The target is an HMA domain-containing protein from Daucus carota subsp. sativus.

Target sequence: MLALYFNFVFTVLISSDSAQKIELKVNMKCQKCRTEVLKAVTKVPGVDHVSANVENEVVTIIGDVDPVLVTSKVRKAGKRAEIIGVGPARREN

Starting nanobody, numbered sequentially along the chain: QVQLQESGGGLVQPGGSLRLSCAASGSTSSIQYMGWYRQVPGKERELVATISSGGNTIFADSARGRFTISRGNAKNTVYLQMNNLKPEDTAVYYCWSLSIGGRATETWGQGTQVTVSS

Predicted structure:
Amino acid sequence: MLALYFNFVFTVLISSDSAQKIELKVNMKCQKCRTEVLKAVTKVPGVDHVSANVENEVVTIIGDVDPVLVTSKVRKAGKRAEIIGVGPARREN
Amino acid sequence: QVQLQESGGGLVQPGGSLRLSCAASGSTSSIQYMGWYRQVPGKERELVATISSGGNTIFADSARGRFTISRGNAKNTVYLQMNNLKPEDTAVYYCWSLSIGGRATETWGQGTQVTVSS
């Protein structure tokens, strides 16, 4: 009970204080391309969640991570990427 | 709209220094990051250095220790001081900004050539 409660409170506090939601437009037209992008992003320290939608070519990253750093990793993987959204991932009460 | 104007590029001998400047104009109130990327023909643009409005900096490994980045107080100007330049630093250097307000928007300058002769 205490460990579960601590993990929940700790996660919410950390995410609320420094976590960002980053949206990238990435040229990924196939599932293989999507997989390559996900692999590049998940190796970045501080990423809590990543999803990628091939139809609209948007990658969403949530975590305590710098938008410049994560975008640089996607670009180094050979993908054209554009930052289209950056904001707090803070949960609204 | 944000517009970026670079200056300070040129030809320099190995070991030399250059200082790049970039001024932002237009709708600058939402700019949260400014910095520099560079591009060698046939390759994608690569990060060199960025600075946030709060002063946090990020450098590519190739630039760390040789380059410094600074931003004017309350001004929308960024400077890249490049020291101990090497032929590998030869590239077109682009000023870059990221505005955050509603949606995020990247803006790129026209680029300035830096050539380090061997």

All structures and binding effects described here come from prediction, not from measurement.

## Trial 1: I58Y

I58Y, in the nanobody's CDR2, is expected to reduce affinity sharply. Ile58 rests against the target's Asp66, just before a helix, whereas the tyrosine variant cannot be placed reliably. The ring may fit poorly there. The starting design remains the template, the best design so far.

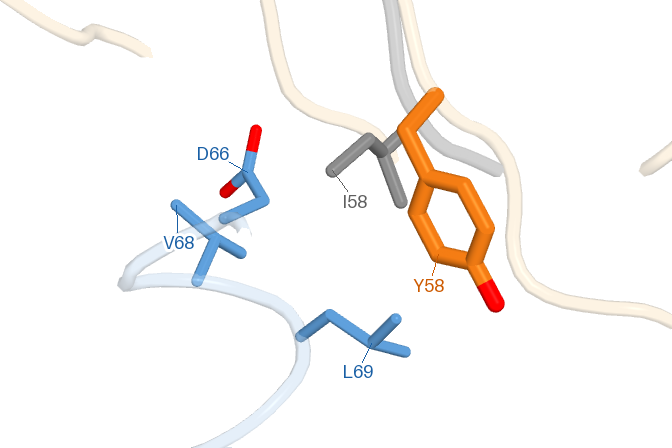
I58Y overlaid on the template's pose, with the old side chain gray, the new one orange and target residues Asp66, Val68 and Leu69 blue. Only one of the repeated predictions is pictured each time, with dashes for its possible hydrogen bonds; the description keeps to bonds found in a majority of the models.

## Trial 2: R103L and A104M

Together, the CDR3 edits R103L and A104M are expected to reduce affinity greatly. Arg103 only grazes the target's Ile84, but Ala104 lies along the target strand from Ile84 to Val86 and makes a backbone-to-backbone hydrogen bond with Ile84. The variant has no dependable binding mode. Methionine may crowd the strand, though the two edits cannot be separated.

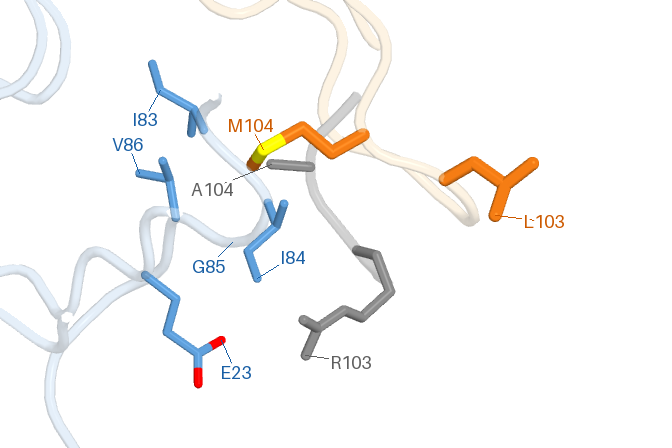
R103L and A104M near target residues Ile83, Ile84, Gly85 and Val86.

## Trial 3: Y33F

With Y33F in CDR1, affinity is expected to fall steeply. Tyr33 covers Pro67 and Val68 at the start of the target's helix, and with phenylalanine the complex becomes uncertain. Only the hydroxyl is removed, which suggests that the site needs a polar tip as well as a ring.

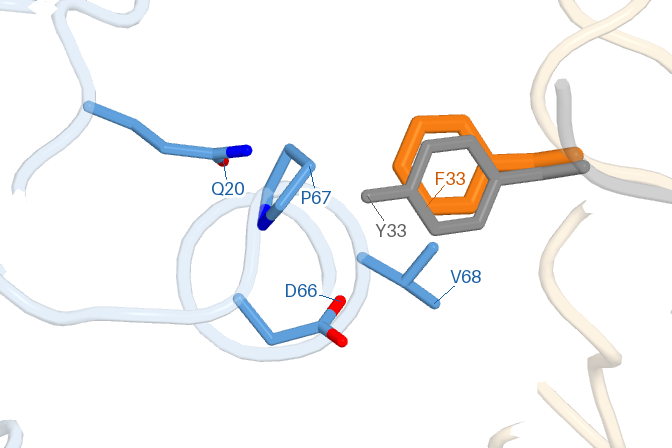
Y33F overlaid on the template's pose, by target residues Asp66, Pro67 and Val68.

## Trial 4: Q32N and S53K

Q32N in CDR1 and S53K in CDR2 are jointly expected to enhance affinity. Neither position touches the target consistently, before or after. Elsewhere, the binder's Tyr33 gains contact with the target's Asp66, while framework Tyr37 loses its hydrogen bond to the target's Arg75. The loops may settle differently, but the contacts do not explain the gain or single out either edit. This variant becomes the template.

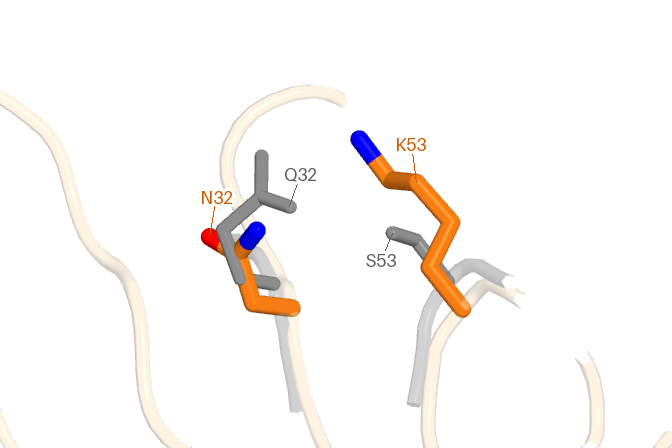
Q32N and S53K, with no target residue near enough to be drawn.

## Trial 5: I58Q

A large drop in affinity is expected from I58Q in CDR2. Isoleucine's contact with the target's Asp66 gives way to an unsettled complex. Glutamine could in principle hydrogen-bond to aspartate, but a compact, nonpolar surface seems to matter more here.

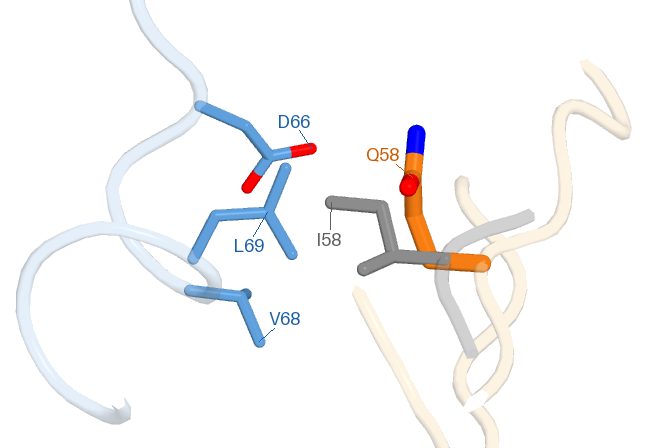
I58Q beside target residues Asp66, Val68 and Leu69.

## Trial 6: T50Y and A104V

Pairing T50Y in CDR2 with A104V in CDR3 is expected to reduce affinity. Tyr50 keeps threonine's contact with the target's Val68 and also reaches Asp66, forming a hydrogen bond. However, the binder's Tyr33 and Ile58 both lose their packing against Asp66, and Tyr33 leaves Pro67, so the new ring may be displacing its neighbours.

Val104 still lies along the target's Ile83 to Gly85, without alanine's backbone hydrogen bond, and the binder's Tyr37 regains its bond to Arg75. Neither edit can be blamed alone.

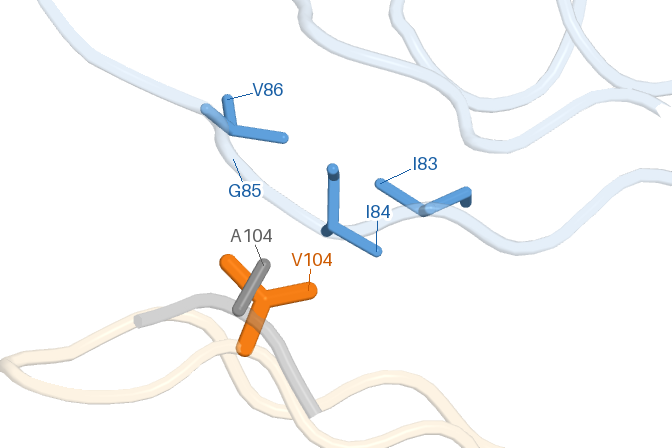
A104V against target residues Ile83, Ile84, Gly85 and Val86.

## Trial 7: A104Y

A104Y, in CDR3, is expected to reduce affinity severely. In the template, alanine fits against the target's Ile83, Ile84 and Gly85, close enough for the backbones to hydrogen-bond. Tyrosine yields no convincing complex, probably because so close an approach leaves no room for a large side chain.

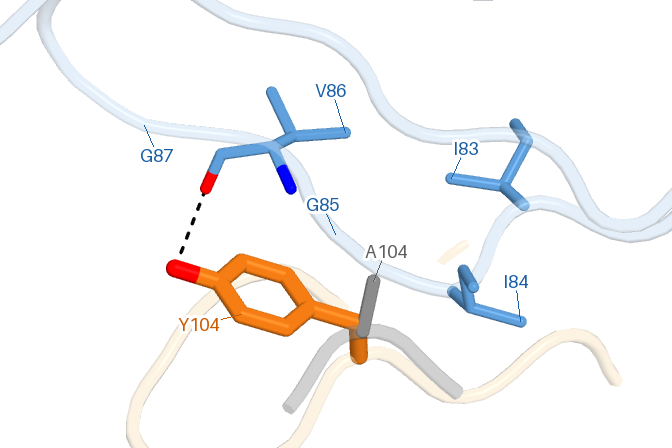
A104Y beside the target stretch from Ile83 to Gly87.

## Trial 8: Y33N

Affinity is expected to drop a long way with Y33N in CDR1. The template's Tyr33 hydrogen-bonds to the target's Asp66 and lies across Asp66, Pro67 and Val68, while the asparagine variant finds no clear seat. Asparagine is polar but lacks the reach and the ring. Taken with Y33F, this suggests that both parts of tyrosine are needed.

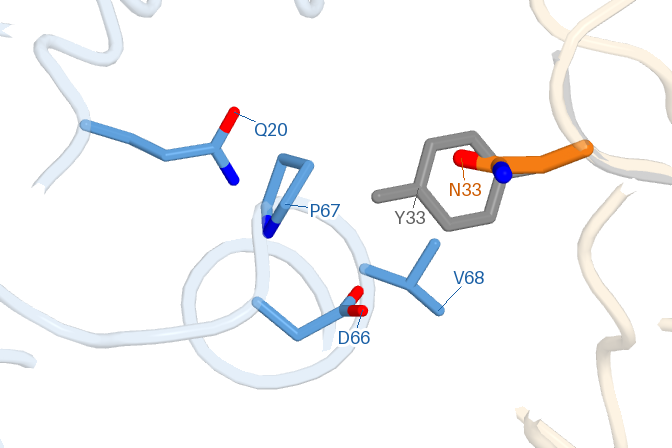
Y33N overlaid on the template's pose, near target residues Asp66, Pro67 and Val68.

## Trial 9: L98N

The CDR3 edit L98N is expected to reduce affinity substantially. Leu98 makes a hydrophobic contact with Ile83 on the target's strand, and with asparagine the binding geometry is no longer well defined. An amide facing isoleucine would probably give up water without finding a hydrogen-bond partner.

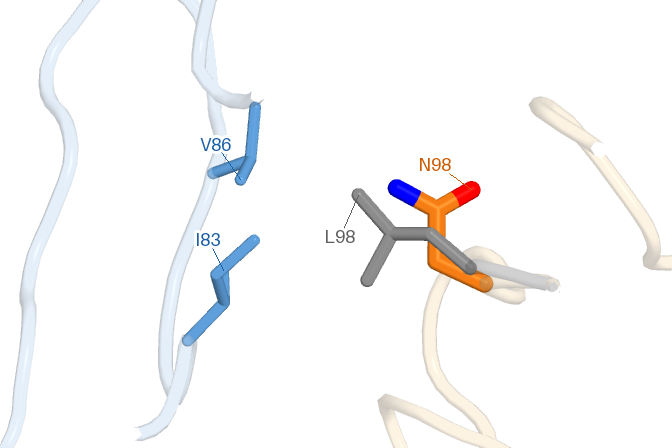
L98N overlaid on the template's pose, facing target residues Ile83 and Val86.

## Trial 10: I100L

For I100L, also in CDR3, the expected result is reduced affinity. Leucine touches the target's Val86 just as isoleucine does, but the binder's Tyr33 loses its packing against Asp66. The different branching may shift the loops a little, although the local contact itself offers no explanation.

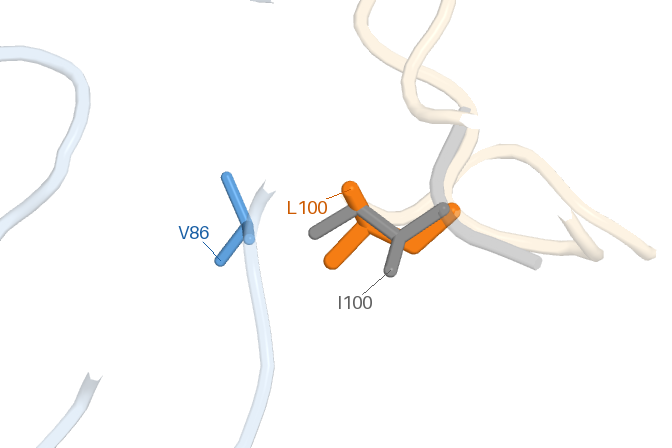
I100L next to target residue Val86.

## Trial 11: I58L and R103Y

Combining I58L in CDR2 with R103Y in CDR3 is expected to reduce affinity heavily. The template's Ile58 meets the target's Asp66 and its Arg103 merely brushes Ile84, while the variant's placement is unreliable. Along with the tyrosine and glutamine results, this hints that position 58 prefers isoleucine's particular shape, but R103Y could equally be responsible.

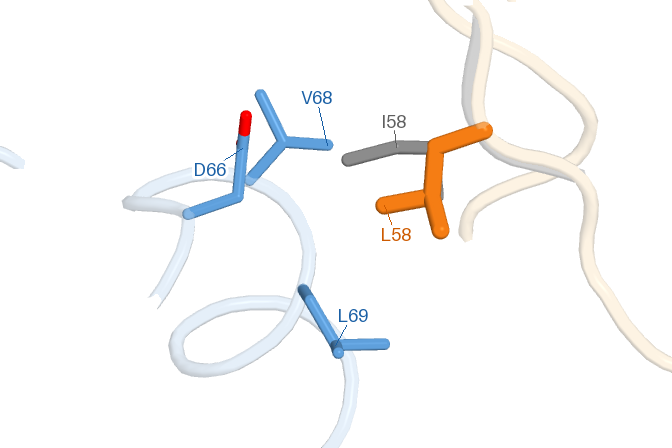
I58L overlaid on the template's pose, by target residues Asp66, Val68 and Leu69.

## Trial 12: A104P

A104P, in CDR3, is expected to enhance affinity greatly. Proline keeps alanine's contacts with the target's Ile83, Ile84 and Gly85 and extends them to Val86. It has no backbone NH to donate, and the hydrogen bond to Ile84 disappears, so that bond is evidently dispensable. The compact ring probably lies snugly on the strand while stiffening the loop.

The wider interface shifts too. In the binder's framework, Tyr37 now leans on and hydrogen-bonds to the target's Arg75, and Glu46 forms a salt bridge with Lys76. In exchange, the binder's Tyr33 leaves Pro67, its Leu47 leaves Val68, and its Glu106 loses a hydrogen bond to the Ile83 backbone. This variant becomes the template.

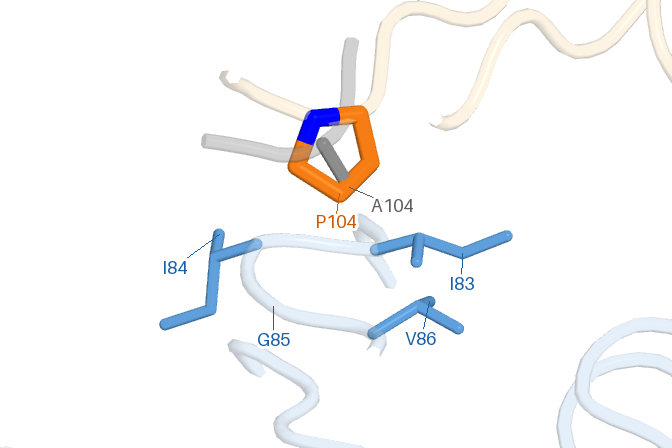
A104P against target residues Ile83, Ile84, Gly85 and Val86.

## Trial 13: E106D

Shortening a CDR3 side chain with E106D is expected to reduce affinity drastically. Glu106 forms a salt bridge with the target's Arg75 and rests against Ile83, tying helix to strand. Aspartate keeps the charge but gives no trustworthy complex, presumably because it is one methylene too short to serve both partners.

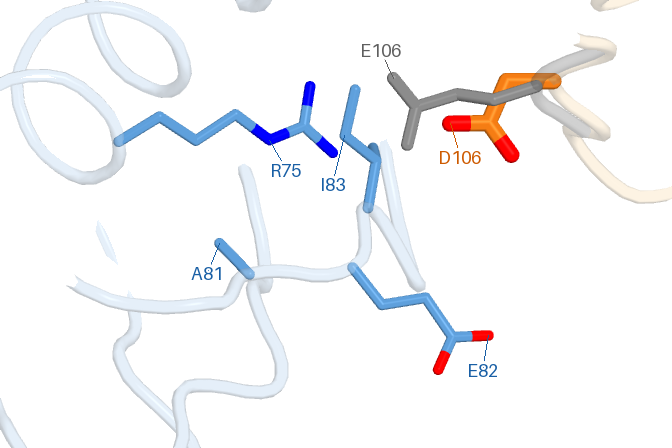
E106D overlaid on the template's pose, near target residues Arg75, Glu82 and Ile83.

## Trial 14: Y33P

From Y33P in CDR1, a major loss of affinity is expected. Tyr33 hydrogen-bonds to the target's Asp66 and touches both it and Val68, whereas the proline variant cannot be positioned with confidence. Proline supplies neither the hydroxyl nor the aromatic face, and may also distort the backbone.

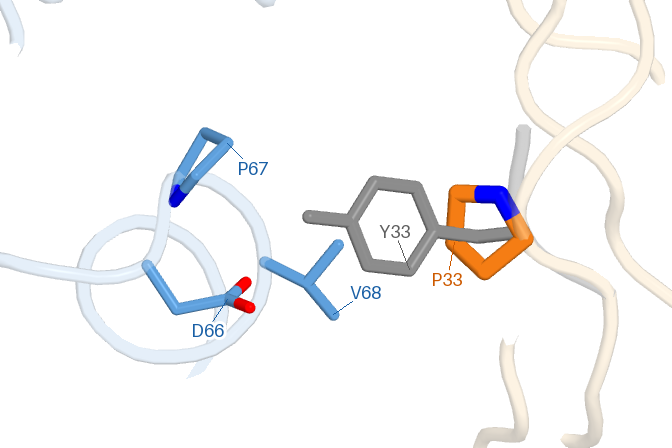
Y33P overlaid on the template's pose, beside target residues Asp66, Pro67 and Val68.

## Trial 15: T50N and I100T

T50N in CDR2 and I100T in CDR3 are together expected to reduce affinity by a wide margin. Thr50 and Ile100 contact the target's Val68 and Val86 respectively, and the variant's binding mode is unresolved. Each edit removes nonpolar surface opposite a valine, so either or both could account for the result.

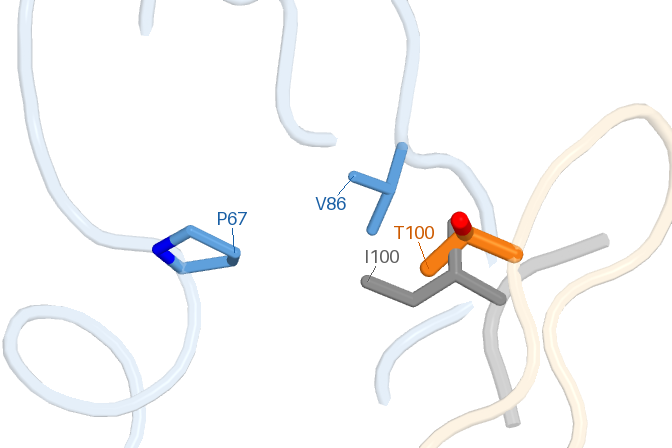
I100T near target residues Pro67 and Val86.

## Trial 16: W96L and P104E

With both W96L and P104E in CDR3, affinity is expected to decline sharply. Trp96 sits against the target's Val68 and Pro104 spans Ile83 to Val86, but no credible complex emerges once they are replaced. Leucine offers less surface than tryptophan, and glutamate brings charge and flexibility to a largely nonpolar strand. Their separate effects are unknown.

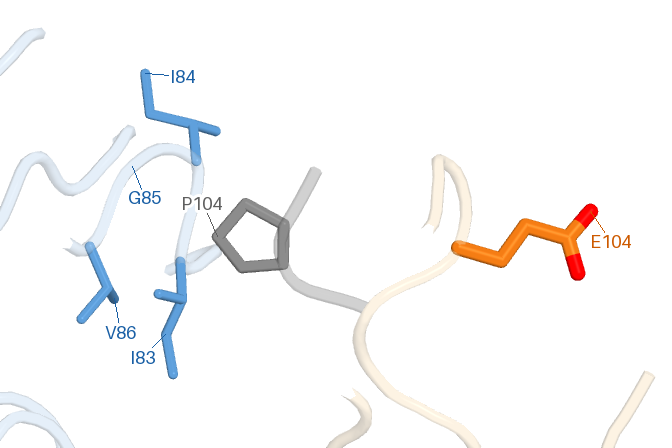
P104E overlaid on the template's pose, along target residues Ile83 to Val86.

## What the target wants

The best design is the template from trial 12, carrying Q32N, S53K and A104P. Its modelled interface is confident, and it is expected to bind far more tightly than the starting nanobody.

Final sequence: QVQLQESGGGLVQPGGSLRLSCAASGSTSSINYMGWYRQVPGKERELVATISKGGNTIFADSARGRFTISRGNAKNTVYLQMNNLKPEDTAVYYCWSLSIGGRPTETWGQGTQVTVSS

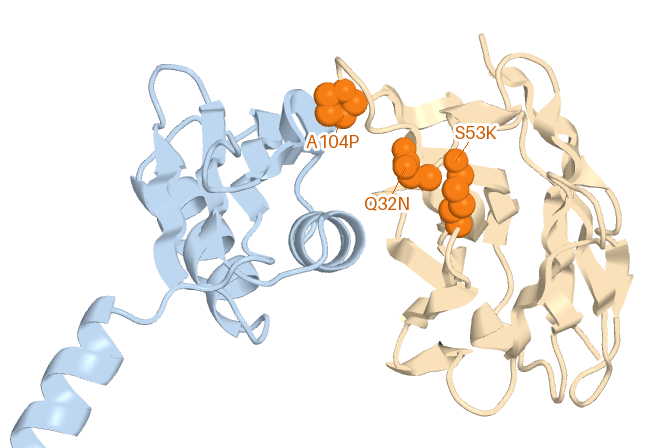
The final complex, with the target pale blue, the binder pale orange and the side chains that differ from the start as orange spheres.

Around the start of the target's helix, the predictions favor tyrosine at binder position 33, which bonds to Asp66 and covers Val68, and isoleucine at 58, which touches Asp66, Val68 and Leu69. The binder's Thr50 and Trp96 also contact Val68, though neither is tested alone.

Along the target's strand, they favor closely fitted nonpolar side chains from CDR3: leucine at 98 against Ile83, isoleucine at 100 against Val86, and compact, rigid proline at 104.

At the helix's basic end, they favor a full-length glutamate at binder position 106 for Arg75. The framework adds Tyr37 against the target's Arg75, Glu46 against Lys76, Leu47 against Ser72 and Glu44 against Gly78 to Arg80, all untested by edits.

The predictions argue against a bulky side chain at binder position 104 and polar replacements at 58 or 98. They also disfavor even conservative swaps such as Y33F, I100L and E106D.